Target, an avian phospholipase A2: MRNLLLAVLLACGNVLQLERMIRAATGRSALLSYSWYGCFCGIGGSGTPVDATDRCCQAHDCCYRRLREGGCSPLITPYRFSSSHGHSACSEYGPGSGSSTGPAPTCLCDTAVASCFASALRSYNNSYRFYLKLKCQGSKLQC

Starting binder, a nanobody numbered sequentially along its chain: EVQLVESGGGVVQPGGSLRLSCVASRILSDYSLMAWYRQTPGNQRDWLATILSGDNINYADSVKGRFTVSRDNAKNTVYLQMNSLRPEDTALYYCRDVTGDYWGQGTLVTVSS

Backbone model:
């Protein structure tokens, strides 16, 4: 109960930070454009990514998984960032930086996916926007 | 668990260059968030640079323009090219797998006249 309640409360904050990054990089709402895309965008993921945008999501899922394996809780770890001309930069200071100086790892995962989505915009395919996950046969996330 | 082994440290004159290597025991990918730090006696480790992919690299202001980080995933290796070295760059240099919070043993760099 306590861990689930804490995750729900903090996840809303971190989702908003990620949403702002993706909107700055792509001009699109992450909720509407990326929450169900392909096999890896959104919660969970298995099978083979359907395109470049989906590969961005696979990489982000892997980035987060490695943070969780190291004891980090990326969905509840706050961080600070700034955006300029579609590019986001993680603060070297502030919450989420851990015991060492340098940018928060969760923030770095999030800037990477935002940049990846921007690079893949030309191949974004609306046919994959609300993809049927049953079509995502195969292994769970492999990193 | 990831084991990291740094190498390439040594003694160099001011203005010189060194290339550090960090070999990982696990396959590195564009999903592996790798970083370089350094530490002088009595101080905390200072962040220098972080790399996720060739397009996602960040540097501390103190080393921007002088240090370059790169990676070769086929060799499970991350590099730190250090140019225009100064005596204040003398430190023990560490490679870190940031996502899993693994550290190497460090390699000593001494910049002396």
């Amino acid at each position: 109960m306590r861990n689930l309640l804490l995750a729900v409360l903090l996840a809303c904050g971190n989702v908003l930070q990620l949403e702002r990054m993706i909107r700055a990089a792509t001009g699109r709402s992450a909720l509407l454009s990326y929450s169900w895309y392909g096999c890896f965008c959104g919660i969970g993921g298995s099978g083979t990514p359907v395109d470049a945008t989906d590969r961005c999501c696979q990489a982000h899922d892997c980035c987060y998984r490695r943070l969780r394996e190291g004891g980090c809780s990326p969905l509840i770890t706050p961080y600070r960032f700034s955006s300029s001309h579609g590019h986001s930069a993680c603060s070297e200071y502030g919450p989420g930086s851990g015991s060492s100086t340098g940018p928060a790892p969760t923030c770095l995962c999030d800037t990477a996916v935002a940049s990846c989505f921007a690079s893949a915009l030309r191949s974004y395919n609306n046919s994959y926007r609300f993809y049927l996950k049953l079509k995502c046969q195969g292994s769970k996330l492999q990193c | 668990e990831v084991q990291l082994v740094e190498s390439g440290g040594g003694v160099v004159q001011p203005g010189g260059s060194l290339r550090l290597s960090c070999v990982a025991s696990r396959i590195l990918s564009d999903y592996s968030l790798m970083a370089w730090y350094r530490q002088t006696p009595g101080n905390q480790r200072d962040w220098l640079a972080t790399i996720l992919s060739g397009d996602n690299i960040n540097y501390a202001d103190s080393v921007k323009g002088r240090f370059t980080v790169s990676r070769d995933n086929a060799k499970n290796t991350v590099y730190l090219q250090m140019n225009s070295l100064r005596p204040e760059d003398t430190a023990l240099y560490y490679c870190r797998d940031v996502t899993g919070d693994y550290w190497g043993q460090g390699t000593l760099v001494t910049v002396s006249s």

The site comprised a helical stretch of the target from Ala59 to Leu67, a helical face bearing Pro105, Leu108 and Ala112, and a loop from Ser99 to Pro103. It was largely nonpolar, with Arg66 as a prominent charge. Binder Ser29 and Ser32 hydrogen-bonded to that arginine, while binder framework residues Tyr37 and Trp47 held the loop. All structures and binding outcomes here came from computation, and none was measured.

## Round 1: I27L/N56L

Binder Ile27 had no steady contact, and Asn56 lay against target Ala112. With I27L/N56L built in, the target was predicted to find the nanobody a looser partner. No reliable pose emerged, leaving the cause open, and the starting design remained the parent sequence.

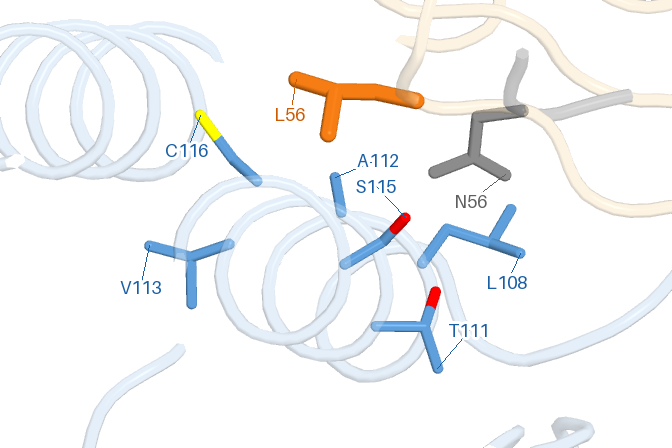
N56L near target Leu108 and Ala112, with the old side chain gray, the new one orange and target residues blue. Only one of the repeated predictions is pictured each time, with dashes for its possible hydrogen bonds; the description keeps to bonds found in a majority of the models.

## Round 2: T50Q/L52I/N58T

In CDR2, Thr50 rested on target Leu108, while Leu52 and Asn58 grazed target Ala112 and Leu108, respectively. When evaluated, these mutations hurt predicted binding. The variant could not be placed confidently, though a longer, polar glutamine may have been awkward against leucine.

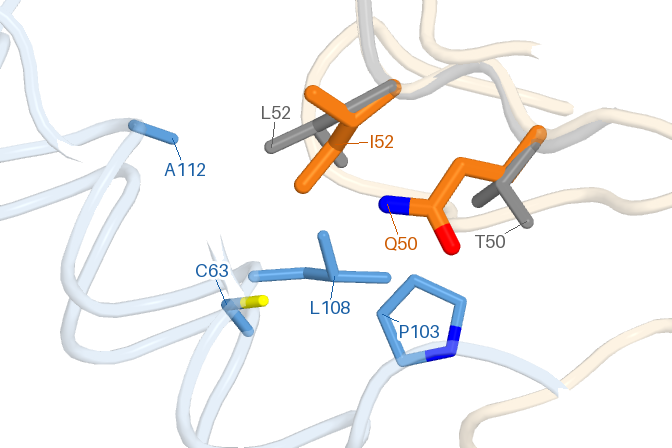
T50Q and L52I laid onto the earlier pose, near target Leu108 and Ala112.

## Round 3: S32T/L33D/N58E

Binder Ser32 hydrogen-bonded to target Arg66, Leu33 covered target Leu108, and Asn58 brushed it. The variant's affinity was estimated to be far below that of the parent sequence. Its pose was uncertain, but two carboxylates beside a leucine would plausibly be costly to strip of water.

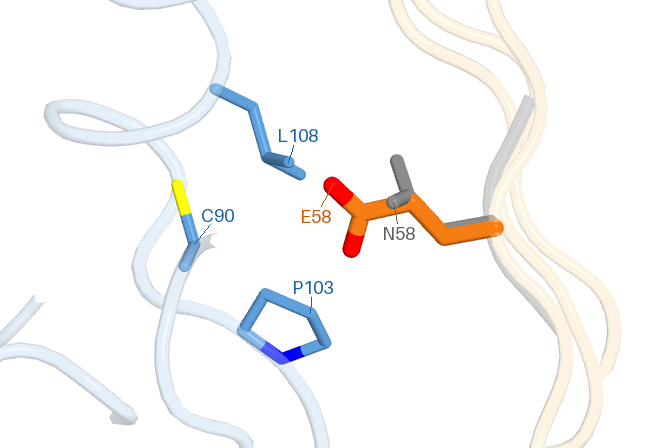
N58E laid onto the earlier pose, near target Pro103 and Leu108.

## Round 4: I27R/T99S

Binder Ile27 made no lasting contact, whereas Thr99 in CDR3 leaned on target Arg66 and Leu67. With I27R/T99S applied, predicted binding was enhanced, and this became the parent sequence. Arg27 found no steady partner and Ser99 kept only target Arg66, so the contacts did not explain the gain.

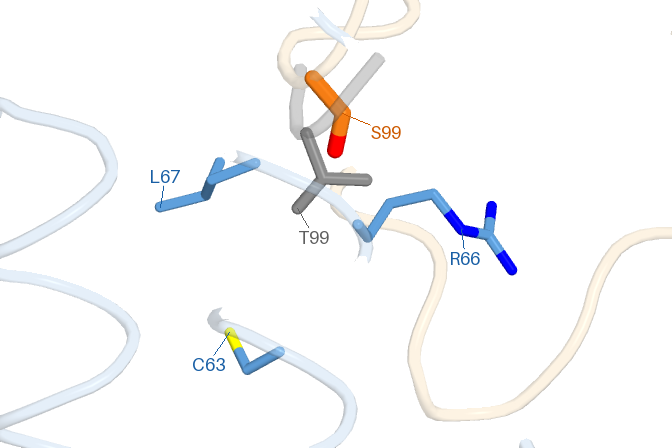
T99S beside target Arg66 and Leu67.

## Round 5: R26G/T50P

Binder Arg26 had no regular partner, and Thr50 sat on target Leu108. The pair was worth a look because it impaired modelled binding. Pro50 still met Leu108, and binder Ile57 and Asn58 gained contacts around target His87, Ser88 and Cys90. However, binder Trp47 lost its backbone hydrogen bond to target Thr101, and Leu52 and Asn56 left the helices. Proline, lacking a backbone NH, may have distorted the strand leading into CDR2.

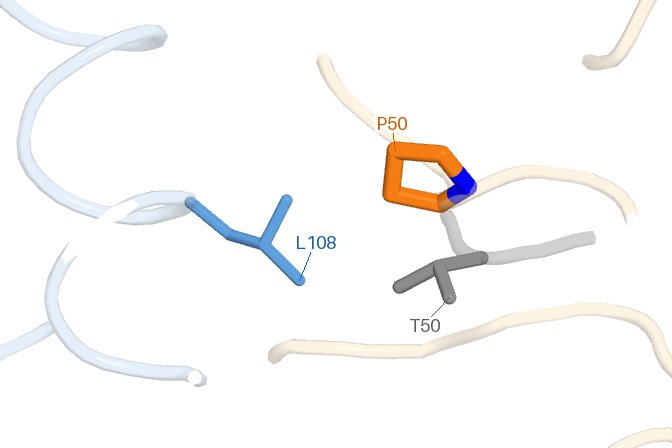
T50P beside target Leu108.

## Round 6: Y31D/N58D

Binder Tyr31 in CDR1 spanned target Ala59, Cys62 and Cys143, while Asn58 skimmed target Leu108. Once the binder acquired both aspartates, the complex was expected to be much less stable. No dependable pose resulted. A small charged group was probably a poor substitute for a ring on that nonpolar patch.

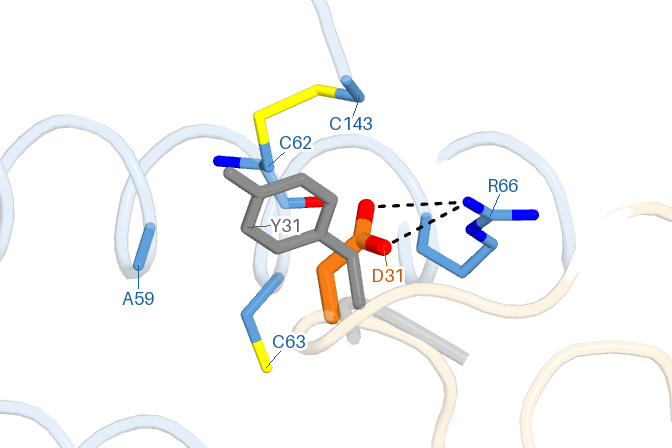
Y31D near target Ala59, Cys62 and Cys143.

## Round 7: Y31V/S99W

Binder Tyr31 covered that same patch, and Ser99 touched target Arg66. Engineering in Y31V/S99W made the nanobody a far looser predicted partner, without a convincing pose. Valine may have been too short to replace the ring, tryptophan too bulky for its space, or both.

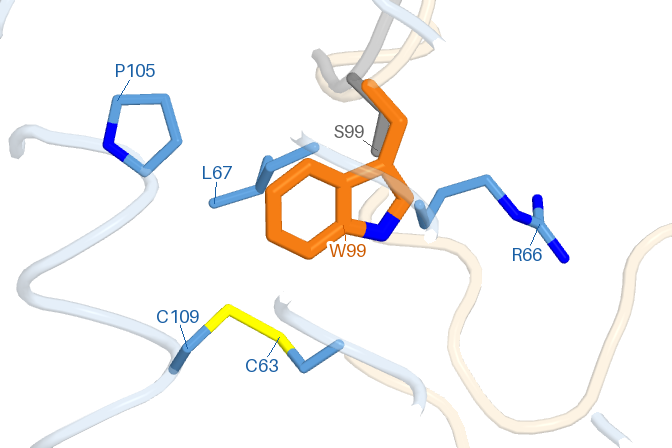
S99W laid onto the earlier pose, near target Arg66 and Leu67.

## Round 8: L52I/N58D

Binder Leu52 now rested on target Cys63, and Asn58 hardly reached target Leu108. On evaluation, the pair hurt computed binding. Both new residues met Leu108, while binder Leu33 shifted from it to target Leu67. Losing the contact between position 52 and Cys63, or pressing a charge against leucine, could have been responsible.

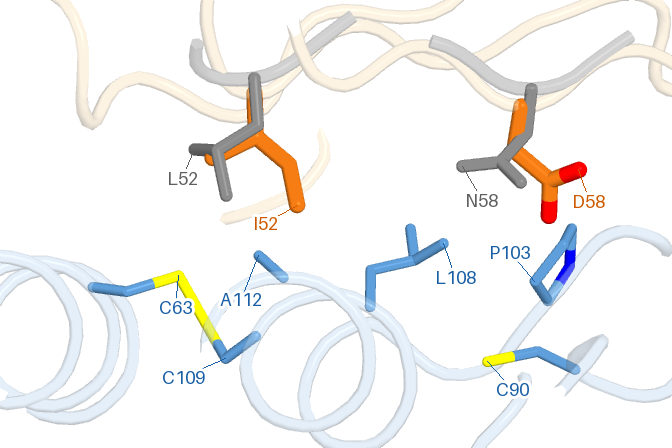
L52I and N58D near target Cys63 and Leu108.

## Round 9: L33Y/N56Y

Binder Leu33 sat against target Pro105 and Leu108, and Asn56 against target Ala112. Affinity was estimated to be lower than for the parent sequence. Tyr56 kept Ala112, while Tyr33 contacted target Cys63 and Leu108 and hydrogen-bonded to the latter's backbone. Yet Tyr33 gave up Pro105 and binder Leu52 lost Cys63, suggesting that the ring crowded its neighbor.

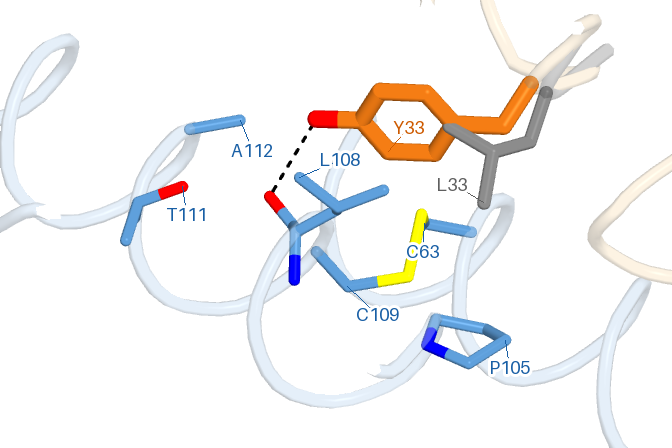
L33Y among target Cys63, Pro105 and Leu108.

## Round 10: L52E/N58E/V98P

Binder Leu52 contacted target Cys63, Asn58 grazed target Leu108, and Val98 lay on target Pro105. With these mutations, binding was presumably much reduced, and the model settled on no trustworthy pose. The glutamates faced nonpolar surface, and proline may also have bent CDR3.

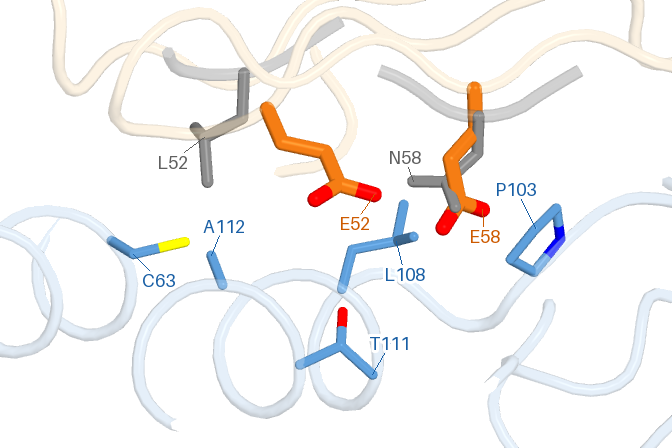
L52E and N58E near target Cys63, Pro103 and Leu108.

## Round 11: Y31I/S99D

Binder Tyr31 lay across target Ala59, Cys62 and Cys143, with Ser99 against target Arg66. This variant merited attention for sharply impairing predicted binding. Its pose was unresolved. Any attraction between aspartate and Arg66 was apparently insufficient, and isoleucine may have lacked the ring's flat reach.

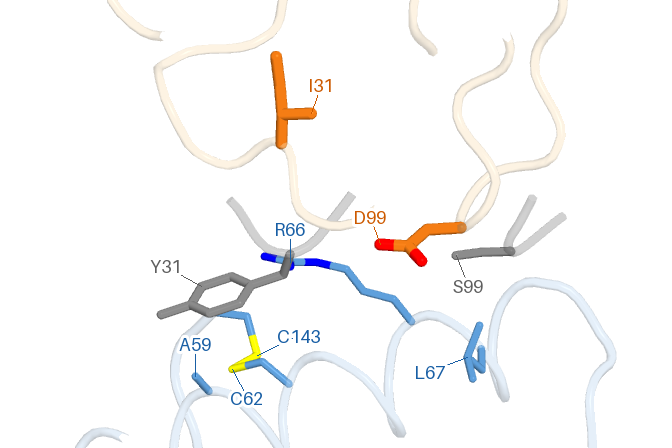
S99D and Y31I near target Arg66, Leu67, Ala59 and Cys62.

## Round 12: S29L/N56F/R96Y

Binder Ser29 by now had no steady contact, Asn56 touched target Ala112, and Arg96 hydrogen-bonded to target Ser100. Given these mutations, the modelled complex was far less stable. The pose shifted: Leu29 met target Arg66, Phe56 reached target Cys56, Ala59 and Cys116, and Tyr96 found no partner. Binder Leu33 left target Pro105, and both framework hydrogen bonds to target Thr101 vanished, probably outweighing the new packing.

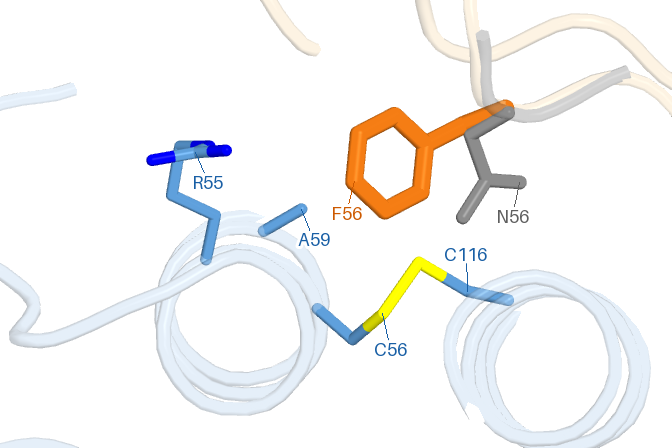
N56F near target Cys56, Ala59 and Cys116, with the old binder laid onto the new pose.

## Round 13: L33W/L52F

Binder Leu33 contacted target Pro105 and Leu108, and Leu52 contacted target Cys63. With both enlarged, the target was predicted to find a looser partner. Phe52 retained Cys63, but Trp33 held only Leu108, which binder Thr50 lost. The extra bulk seemed to disrupt packing.

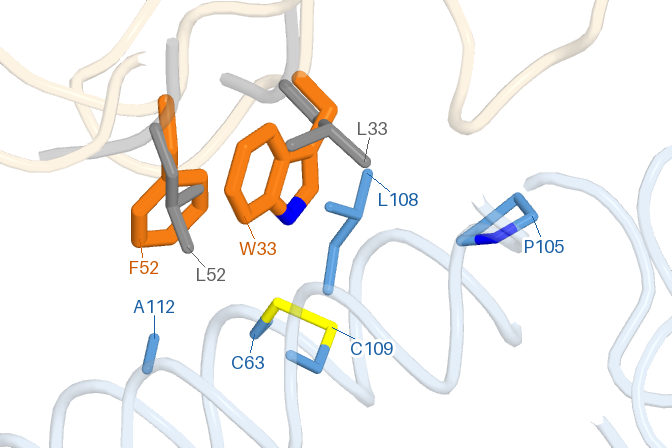
L33W and L52F near target Cys63, Pro105 and Leu108.

## Round 14: T50L/L52Y

Binder Thr50 touched target Leu108, and Leu52 touched target Cys63. Evaluation showed that T50L/L52Y hurt predicted binding. Leu50 kept its partner, and Tyr52 met target Cys63 and Ala112 while hydrogen-bonding to the backbone of target Ala59. Binder Leu33 lost Leu108, however, perhaps displaced by its larger neighbors.

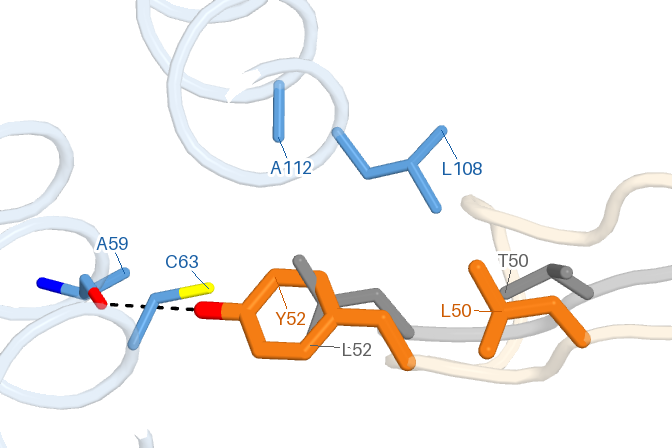
L52Y and T50L near target Ala59, Cys63, Leu108 and Ala112.

## Round 15: L33I/R96K

Binder Leu33 rested on target Pro105 and Leu108, while Arg96 hydrogen-bonded to target Ser100. Estimated affinity was higher than that of the parent sequence, which this variant replaced. Ile33 kept both partners, and binder Tyr31 added target Cys63. Lys96 had no steady contact, binder Trp47 lost its hydrogen bond to target Thr101, and Asn56 left target Ala112. Better nonpolar fit may have compensated, though neither mutation was tested alone.

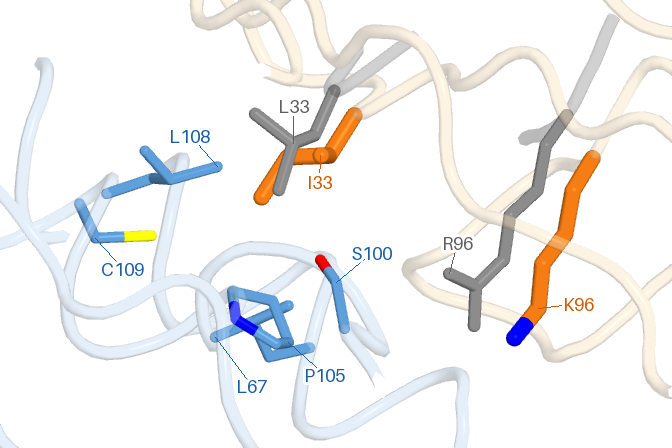
L33I and R96K near target Ser100, Pro105 and Leu108.

## Round 16: N58L/V98W

Binder Asn58 now lay on target Pro103, and Val98 on target Pro105. With N58L/V98W applied, expected binding was greatly reduced. Both contacts survived and Leu58 added target Leu108, but binder Tyr31 lost target Cys63, and binder Asp97 lost a salt bridge to target Arg66. Tryptophan may have pushed the adjacent aspartate out of position.

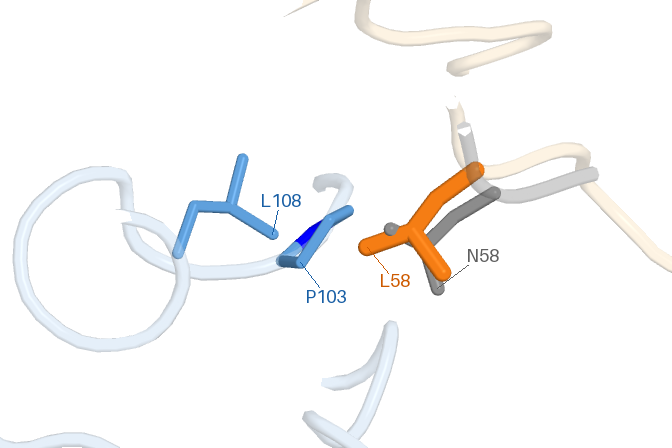
N58L beside target Pro103 and Leu108.

## Round 17: G54P/N56I/S99T

Binder Gly54 had no steady contact, Asn56 hydrogen-bonded to the backbone of target Leu108, and Ser99 touched target Arg66. The trio deserved a look because it improved modelled binding, and it became the parent sequence. Ile56 packed against target Leu108 and Ala112, the restored Thr99 regained target Leu67, and binder Tyr31 added Arg66. Pro54 stayed clear of the target but may have stiffened CDR2. Credit could not be divided among them.

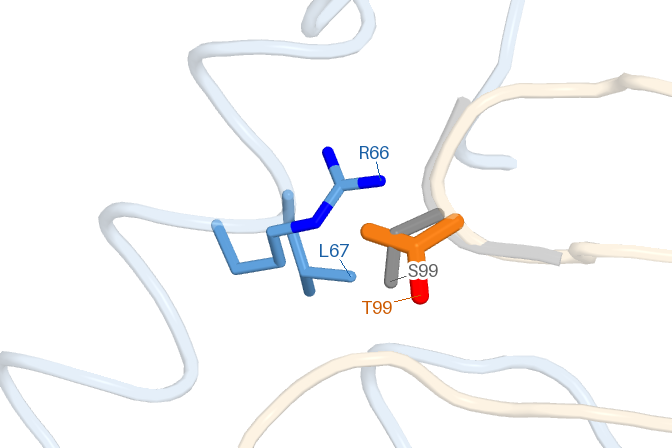
S99T beside target Arg66 and Leu67.

## Round 18: Y31H/I56Y

Binder Tyr31 spanned target Ala59, Cys62, Cys63, Arg66 and Cys143, while Ile56 covered target Leu108 and Ala112. On acquiring Y31H/I56Y, the binder was predicted to form a much less stable complex. His31 missed Cys63 and Arg66, and Tyr56 traded Leu108 for packing and a hydrogen bond with target Thr111. Binder Leu52 also lost Cys63, and Thr50 moved from target Pro103 to Leu108. Thinner coverage around Cys63 was a likely cost.

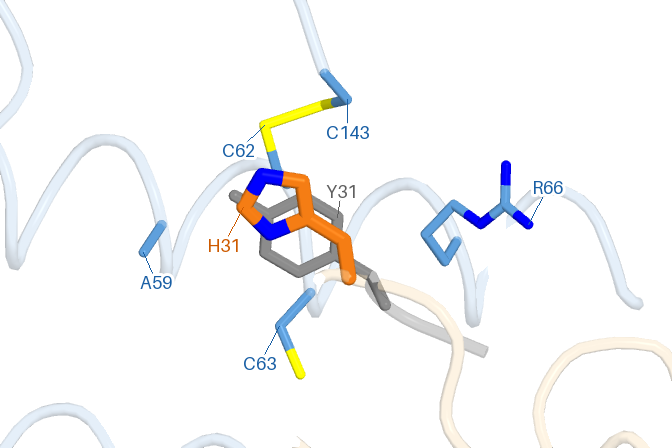
Y31H near target Ala59, Cys62, Cys63, Arg66 and Cys143.

## What the target wants

The best design came from round 17 and carried I27R/L33I/G54P/N56I/R96K, with position 99 back at threonine. Its predicted binding was far better than at the start, and its interface was modelled with confidence.

Final sequence: EVQLVESGGGVVQPGGSLRLSCVASRRLSDYSIMAWYRQTPGNQRDWLATILSPDIINYADSVKGRFTVSRDNAKNTVYLQMNSLRPEDTALYYCKDVTGDYWGQGTLVTVSS

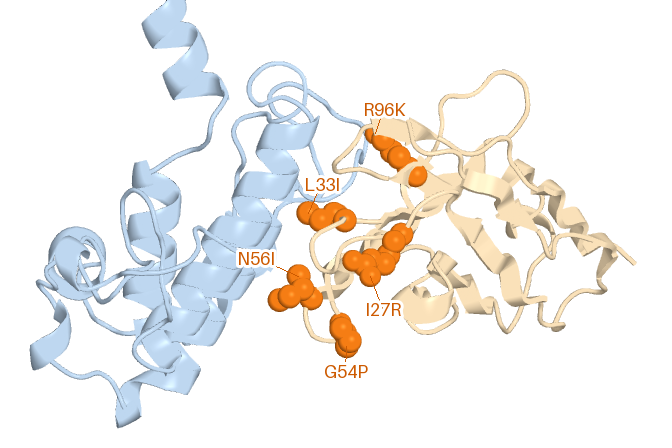
The final complex, with the target pale blue, the binder pale orange and side chains differing from the start as orange spheres.

The predictions favored tyrosine at binder position 31, across target Ala59, Cys62, Cys63, Arg66 and Cys143. Every variant replacing it fared far worse, although each carried another mutation. They also favored aliphatic side chains around target Pro105 and Leu108: binder Ile33, Leu52, Ile56 and Val98. Shape seemed to matter, since leucine at 56 and isoleucine at 52 appeared only in losing variants.

Target Arg66 was served by a hydrogen bond from binder Ser32, a salt bridge from Asp97 and a small serine or threonine at 99. The target's loop was held by binder Tyr37 and Trp47, with Thr50 and Asn58 on target Pro103. Binder Asp61 remained near the like charge of target Glu92, an untested opening.

The predictions disfavored combinations placing acids at binder positions 31, 33, 52, 58 or 99, or aromatic rings at 33, 52, 56, 98 or 99. Overall, they favored a close fit from modest side chains over extra contacts that cost existing ones.